# Reading a minibinder interface with a DUF4760 protein

The target is a DUF4760 domain-containing protein from Mesorhizobium sp.

Target sequence: MSEAVAKDSWLGWFLAGMTPGDWVNACLLLVGILTLLWTARSLRLQSKAQDFASFLSLSDRFSTAWRRFRQTSDDDWKRYEFAEILNLIESACHFYNKGALHGVTRDVYGLYLKEVIRDIHKNDFAVTTMKEALSGPDTFFHIRRFARMHDIEGAPHQ

Starting minibinder: DREEEFIRDTRIILRAFKKQKKKAKSKKEFERAVEEATVLLTVLSLHYKNLELSSKFFSKLAKEVLKN

Here is the predicted structure of the unmutated complex.
């Protein structure tokens, strides 16, 4: 017979007083989001949210760099832009390879990185430049590890 | 285009959720997959700040959660 029981009864009363039409969609969305956010406030889920936000910022930087790379006709400038692209991918692969990602989150990061590698393999200049950049045994260590770990070619027949 | 990116990223989250849903061997594993997908979609929605698409995409996730 606690205040929690009285609060649950009050909340049930409130919801029953609403018209089902316009309130159904808005309330379900808000209640659903708030309930899931309440569940996700655990320190683990908060850390995942922050990491994903950082990853999206990195993805935006990749998109910008990739766009510049495609628009540039000067080979020296293209090589410069592509080096930035490889550094961004290396950073993302490093984060992925740390082993802290599990479940849905790990699958999302993996799919993002596979799509990026697939896009690179569709561009002949990028493939050639990547071969040159990866010629040394110690360069782009985490990209190499990611590729071995998945045994996946983004476009195996391209 | 920011909308095309939002759509693409949402498809990635939904694909990953479907994979983990198939692999779930317990109710707790399923609930964890739901929580993770919801958190990721929430962060994505805040990143792109498009309420119309966000509402649509949360509805799609909810439908996937309810499928058997």
């Amino acid at each position: 017979m606690s205040e929690a029981v009285a609060k649950d009864s009050w909340l049930g009363w409130f919801l029953a007083g609403m018209t089902p039409g316009d309130w159904v969609n808005a309330c379900l969305l808000l209640v659903g989001i708030l309930t899931l956010l309440w569940t996700a406030r655990s320190l683990r889920l908060q850390s995942k949210a922050q990491d994903f936000a950082s990853f999206l910022s990195l993805s935006d930087r990749f998109s910008t760099a990739w766009r510049r790379f495609r628009q540039t006709s000067d080979d020296d400038w293209k090589r410069y832009e592509f080096a930035e692209i490889l550094n961004l991918i290396e950073s993302a692969c490093h984060f992925y390879n740390k082993g802290a990602l599990h479940g849905v989150t790990r699958d999302v990061y993996g799919l993002y990185l596979k799509e990026v590698i697939r896009d690179i393999h569709k561009n002949d200049f990028a493939v050639t430049t990547m071969k040159e950049a990866l010629s040394g045994p110690d360069t782009f260590f985490h990209i190499r590890r990611f590729a071995r770990m998945h045994d996946i070619e983004g476009a195996p027949h391209q | 285009d920011r909308e095309e990116e939002f759509i693409r990223d949402t498809r990635i989250i939904l694909r990953a959720f479907k994979k983990q849903k198939k692999k779930a061997k317990s109710k707790k594993e399923f609930e964890r997959a739901v929580e993770e997908a919801t958190v990721l979609l929430t962060v994505l929605s805040l990143h792109y700040k498009n309420l119309e698409l966000s509402s649509k995409f949360f509805s799609k996730l909810a439908k996937e959660v309810l499928k058997n």

All structures and binding effects described here are predicted, not measured.

## Helix 2 and its polar contacts

What happens when the binder takes the swap H47V in helix 2?

Result: Predicted affinity decreases. The binder's His47 lies against target Leu56 and hydrogen-bonds to target Asp60, whereas the valine variant has no reliable bound arrangement. Valine is short and nonpolar, so losing the link to Asp60 is a likely cause. The starting design remains the baseline, the best design so far, on which each variant is built.

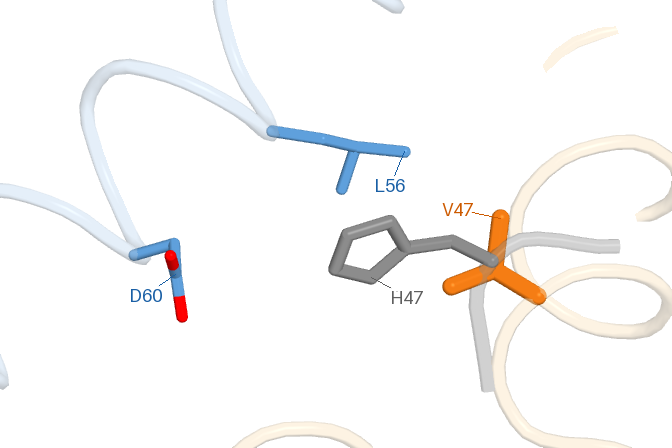
H47V is shown with the old side chain in gray, the new one in orange, and target Leu56 and Asp60 in blue. These views use one predicted model apiece and draw its polar contacts as dashes; the text follows the consensus of the predictions, so the two can differ.

How does the binder fare with H47F, together with S55I in helix 3?

Result: It is predicted to bind much more weakly and cannot be placed with confidence. Phenylalanine keeps a ring at position 47 but cannot hydrogen-bond to target Asp60. Binder Ser55 has no stable contact to lose, though its swap may still contribute.

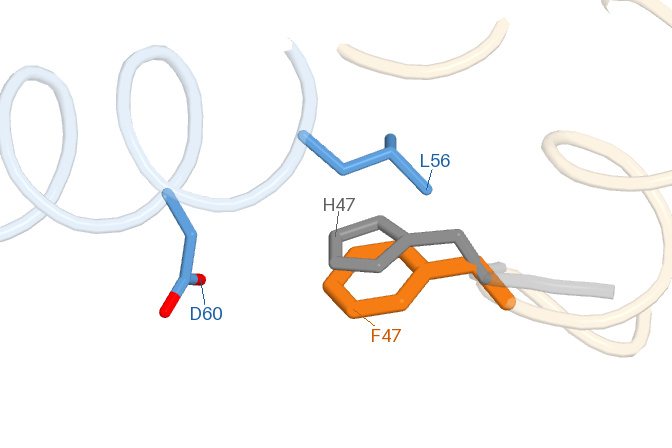
H47F appears beside target Leu56 and Asp60.

What follows from pairing R32Q with E36W, both in helix 2?

Result: The modelled interaction gets far weaker, and its geometry becomes uncertain. Removing binder Arg32 should ease repulsion from target Arg44. However, binder Glu36 forms a salt bridge with target Lys48 and hydrogen-bonds to the backbone of target Val104 and Thr105. Bulky, uncharged tryptophan probably cannot replace those bonds.

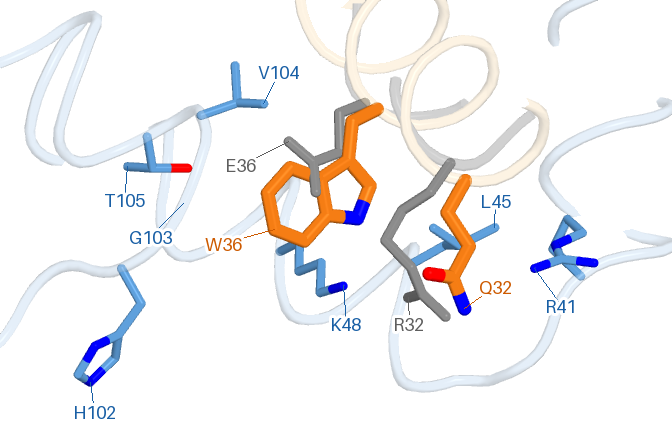
E36W and R32Q are drawn with target residues including Arg41, Lys48, Val104 and Thr105.

## Along helix 1

What do D9P and K19I in helix 1 do together?

Result: The pair is predicted to strengthen binding, and both swaps enter the baseline. Binder position 19 trades a salt bridge with target Asp107 for hydrophobic packing against target Leu111. Binder Asp9 only grazes target Leu56 and Tyr112, and proline makes no lasting contact.

Elsewhere, binder Arg8 gains salt bridges to target Glu115 and Asp119, and binder Ile12 reaches Glu115. Target Asp60 loses both a salt bridge with binder Arg2 and an unfavorable neighbor in binder Glu5. The helix may be settling differently, but neither swap can be credited alone.

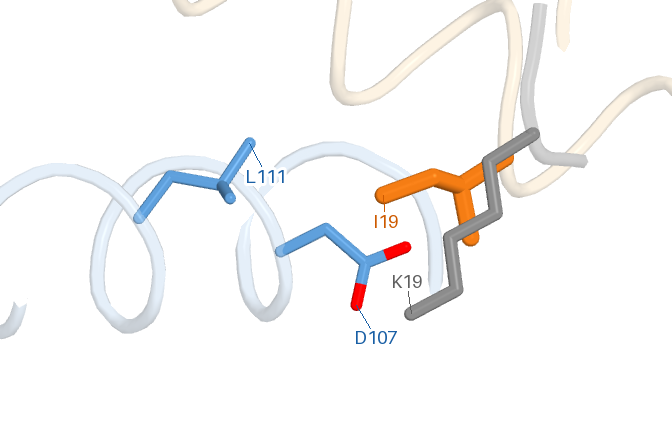
K19I is shown with target Asp107 and Leu111.

How does the baseline respond to I12L and A16M in helix 1, plus Y48I in helix 2?

Result: Predicted affinity drops sharply, with no dependable model of the complex. Binder Ile12 nestles among target Val108, Leu111, Tyr112 and Glu115, while binder Ala16 fits against target Val104, Asp107 and Val108. Methionine may crowd that spot, and isoleucine cannot keep binder Tyr48's hydrogen bond to target Asp60. Any of the swaps could be responsible.

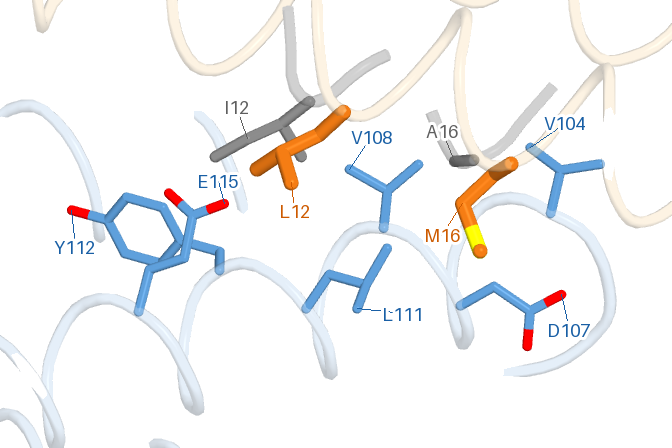
I12L and A16M appear with target Val104, Asp107, Val108, Leu111, Tyr112 and Glu115.

What if two helix 1 arginines are replaced, through R8Y and R15Q?

Result: This variant is predicted to bind more weakly. Binder Tyr8 leans on target Tyr112 but gives up the salt bridges to target Glu115 and Asp119. Binder Gln15 only brushes target Leu111, where arginine packs, and binder Ile12 loses Glu115. Positive charge seems to suit this acidic patch, although the swaps are not separated.

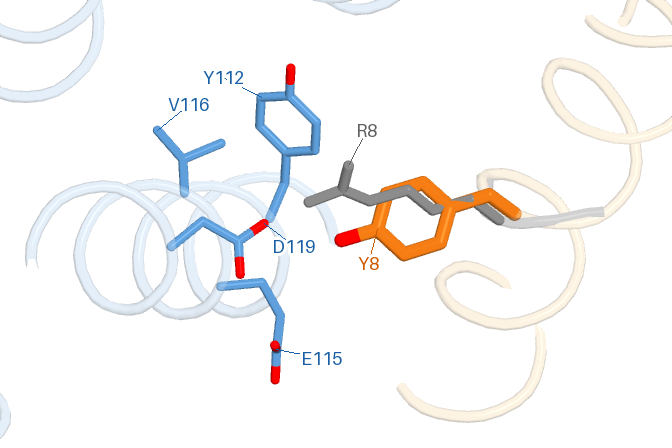
R8Y is drawn with target Tyr112, Glu115, Val116 and Asp119.

## Both helices around target Val104

What is the effect of I19Q in helix 1 combined with E36W in helix 2?

Result: The modelled interaction becomes much weaker, and the binder's placement is unclear. The swaps remove both binder Ile19, which covers target Leu111, and binder Glu36, which bonds to target Lys48, Val104 and Thr105. Tryptophan is again a suspect, but again has company.

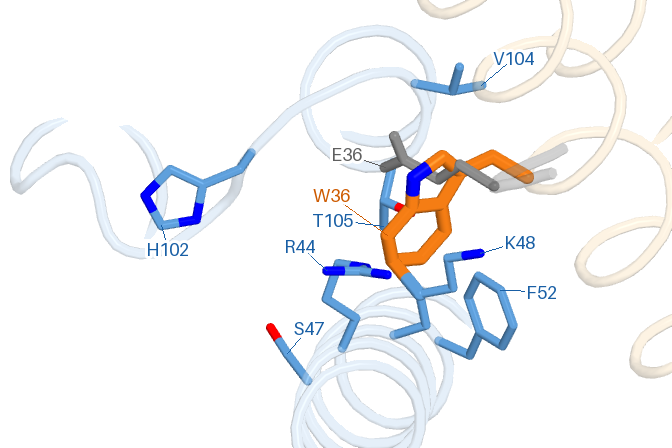
E36W is shown amid target residues including Lys48, Phe52, Val104 and Thr105.

What does E36L in helix 2 do on its own?

Result: It is predicted to weaken binding greatly, leaving no trustworthy bound structure. Leucine could in principle pack against target Val104, but it cannot pair with target Lys48 or accept hydrogen bonds from the target's Val104 and Thr105. This single swap suggests that the carboxylate of binder Glu36 is an anchor, which also fits the tryptophan variants.

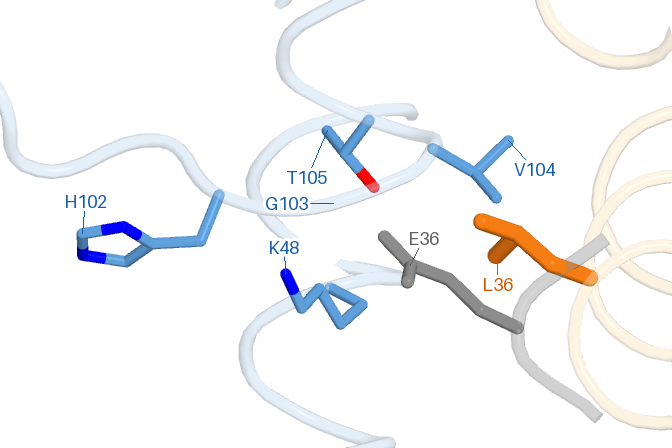
E36L, laid onto the earlier design's pose, appears with target Lys48, His102, Gly103, Val104 and Thr105.

How do A16P and Q20Y, a turn apart in helix 1, affect the design?

Result: Predicted affinity falls steeply, and no convincing complex emerges. Proline may distort the helix where binder Ala16 meets target Val104, Asp107 and Val108. Tyrosine may be too large to replace binder Gln20, which rests on target Gly103 and Val104 and hydrogen-bonds to Asp107.

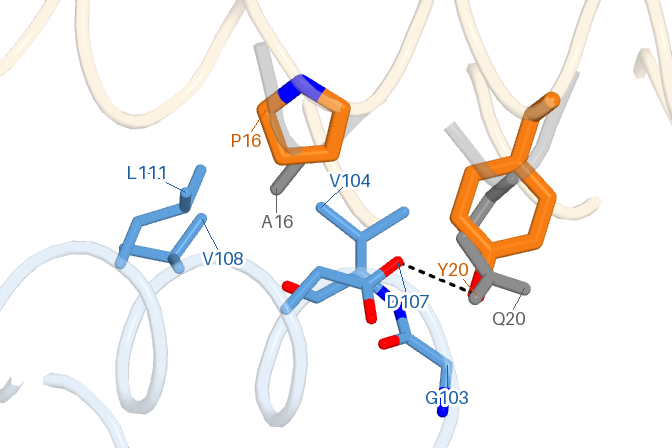
A16P and Q20Y are drawn with target Gly103, Val104, Asp107, Val108 and Leu111.

What comes of F17L and I19V in helix 1, with A33L in helix 2?

Result: The variant is predicted to bind far more weakly. Binder Val19 loses isoleucine's packing against target Leu111 and merely skims target Asp107. Binder position 17 stays marginal to target Val104, while binder Leu33 now presses against it. Some packing appears elsewhere, but binder Glu35 loses its salt bridge to target Arg44. These mixed changes do not readily explain so large a decline.

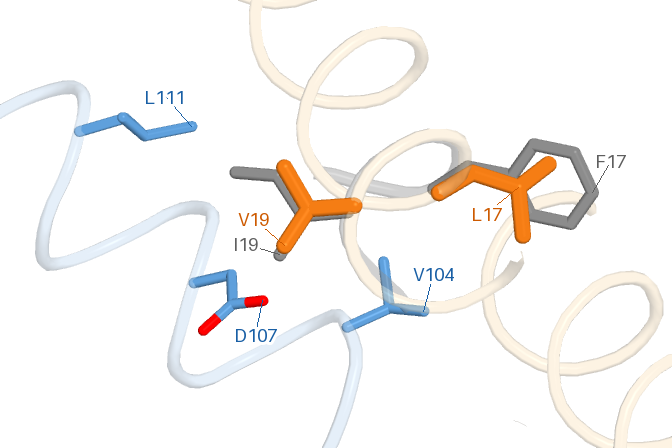
I19V and F17L appear with target Val104, Asp107 and Leu111.

Where does a variant with I12L and I13F in helix 1 and E36W in helix 2 stand?

Result: Its modelled interaction is far weaker, with no settled arrangement on the target. The helix 1 swaps reshape side chains that meet target Phe52 and the patch around target Val108. Losing binder Glu36 may be enough by itself, given E36L.

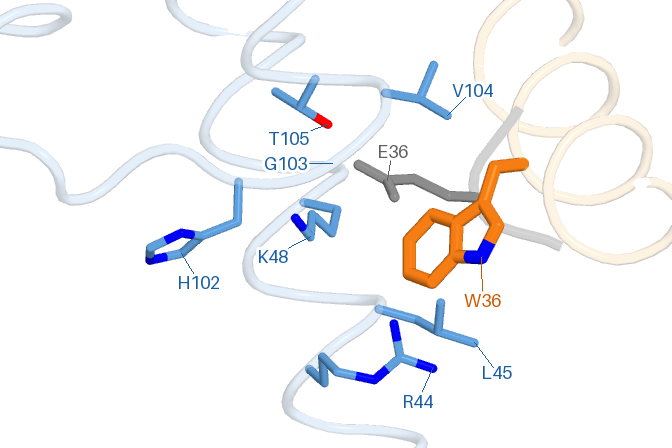
E36W, overlaid on the earlier design's pose, is shown with target residues including Lys48, Val104 and Thr105.

What does the single swap Q20E in helix 1 bring?

Result: Predicted affinity increases, and Q20E joins the baseline. Binder Glu20 keeps glutamine's packing against target Gly103 and Val104, and now lies against target Asp107 without the hydrogen bond. That puts two negative charges close together, and binder Glu35 also loses its salt bridge to target Arg44. The contacts do not explain the gain.

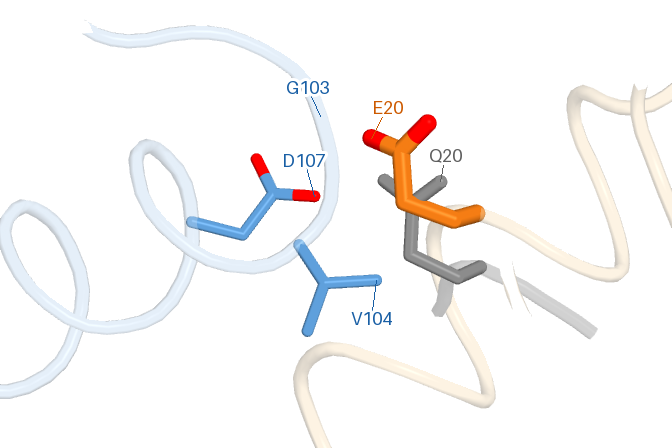
Q20E is drawn with target Gly103, Val104 and Asp107.

## The binding face and positions outside it

What happens with F6M in helix 1 and H47K in helix 2?

Result: The pair is predicted to weaken binding. Binder Lys47 forms a salt bridge with target Asp60 but lacks histidine's packing against target Leu56. Binder position 6 has no persistent target contact either way. The cost could lie in the lost packing or in an effect of F6M on the binder's own fold.

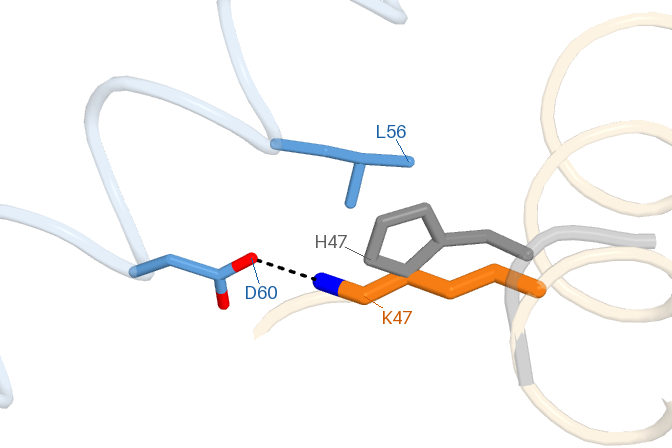
H47K appears beside target Leu56 and Asp60.

How does the design respond to A16Y in helix 1 with K28F in helix 2?

Result: The modelled interaction weakens greatly. Binder Tyr16 adds target Val104 to alanine's contacts with target Asp107 and Val108, but binder Glu20 loses its packing against target Gly103, Val104 and Asp107. Binder position 28 holds no regular contact before or after. The large ring plausibly wedges this end of helix 1 away, despite new packing by binder Arg8 and Pro9.

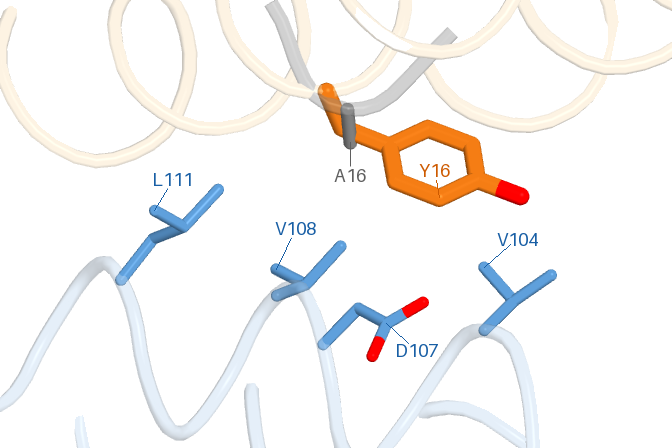
A16Y is shown with target Val104, Asp107, Val108 and Leu111.

What do P9L, H47K and V65A, one in each helix, do together?

Result: This variant is predicted to bind more tightly and becomes the baseline. Binder Pro9, which by now touches target Leu56, gives way to a leucine lying against target Phe55 and Tyr112. Binder Lys47 pairs with target Asp60, this time keeping the Leu56 contact, and binder Leu40 gains target Val104 and Thr105. Binder Glu5 loses a salt bridge to target Arg67, while binder position 65 stays outside the interface. Leucine's fit against the aromatic rings is a plausible benefit, but no swap is isolated.

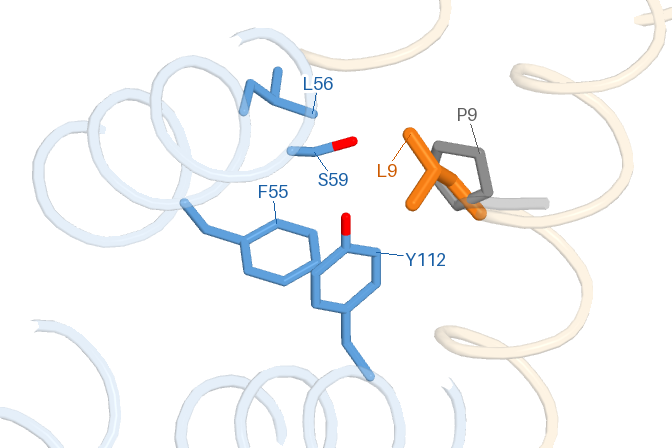
P9L is drawn with target Phe55, Leu56, Ser59 and Tyr112.

What is the effect of L66A in helix 3?

Result: Predicted affinity is essentially unchanged, and the swap is not kept. Neither leucine nor alanine at this binder position engages the target consistently.

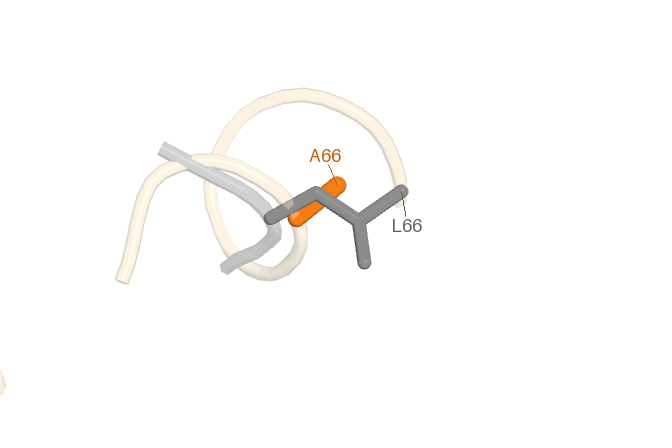
L66A is shown with no target residue near enough to draw.

## What this target wants from a binder

The best design carries D9L, K19I, Q20E, H47K and V65A relative to the start, and is predicted to bind far more tightly, with a confidently modelled interface.

Final sequence: DREEEFIRLTRIILRAFKIEKKKAKSKKEFERAVEEATVLLTVLSLKYKNLELSSKFFSKLAKEALKN

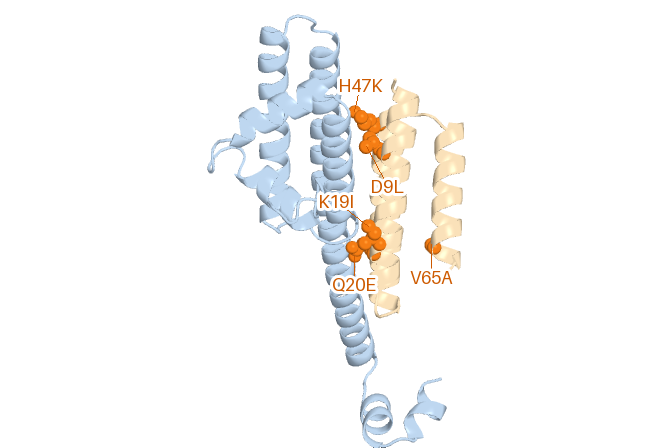
The final complex has the target in pale blue, the binder in pale orange, and side chains changed from the start as orange spheres.

The predictions favor hydrophobic packing from helices 1 and 2, bordered by charged anchors. In helix 1, binder Leu9, Ile12 and Ile19 cover target Phe55, Val108, Leu111 and Tyr112. Binder Ile13, Leu40, Val43 and Leu44 surround target Phe52.

The best-supported anchor is binder Glu36, facing target Lys48 and the backbone of target Val104 and Thr105. Binder arginines at 8, 11 and 15 complement the target's acidic Glu115 and Asp119 patch. Binder position 47 appears to need a side chain that both bonds to target Asp60 and rests on target Leu56. Small alanine suits binder position 16, and glutamate is preferred to glutamine at 20 for unclear reasons.

The predictions argue against hydrophobic replacements at binder positions 36 and 47. Less certainly, because those swaps come in combinations, they also disfavor bulk or proline at 16, valine or glutamine at 19, and removing the arginines at 8 and 15.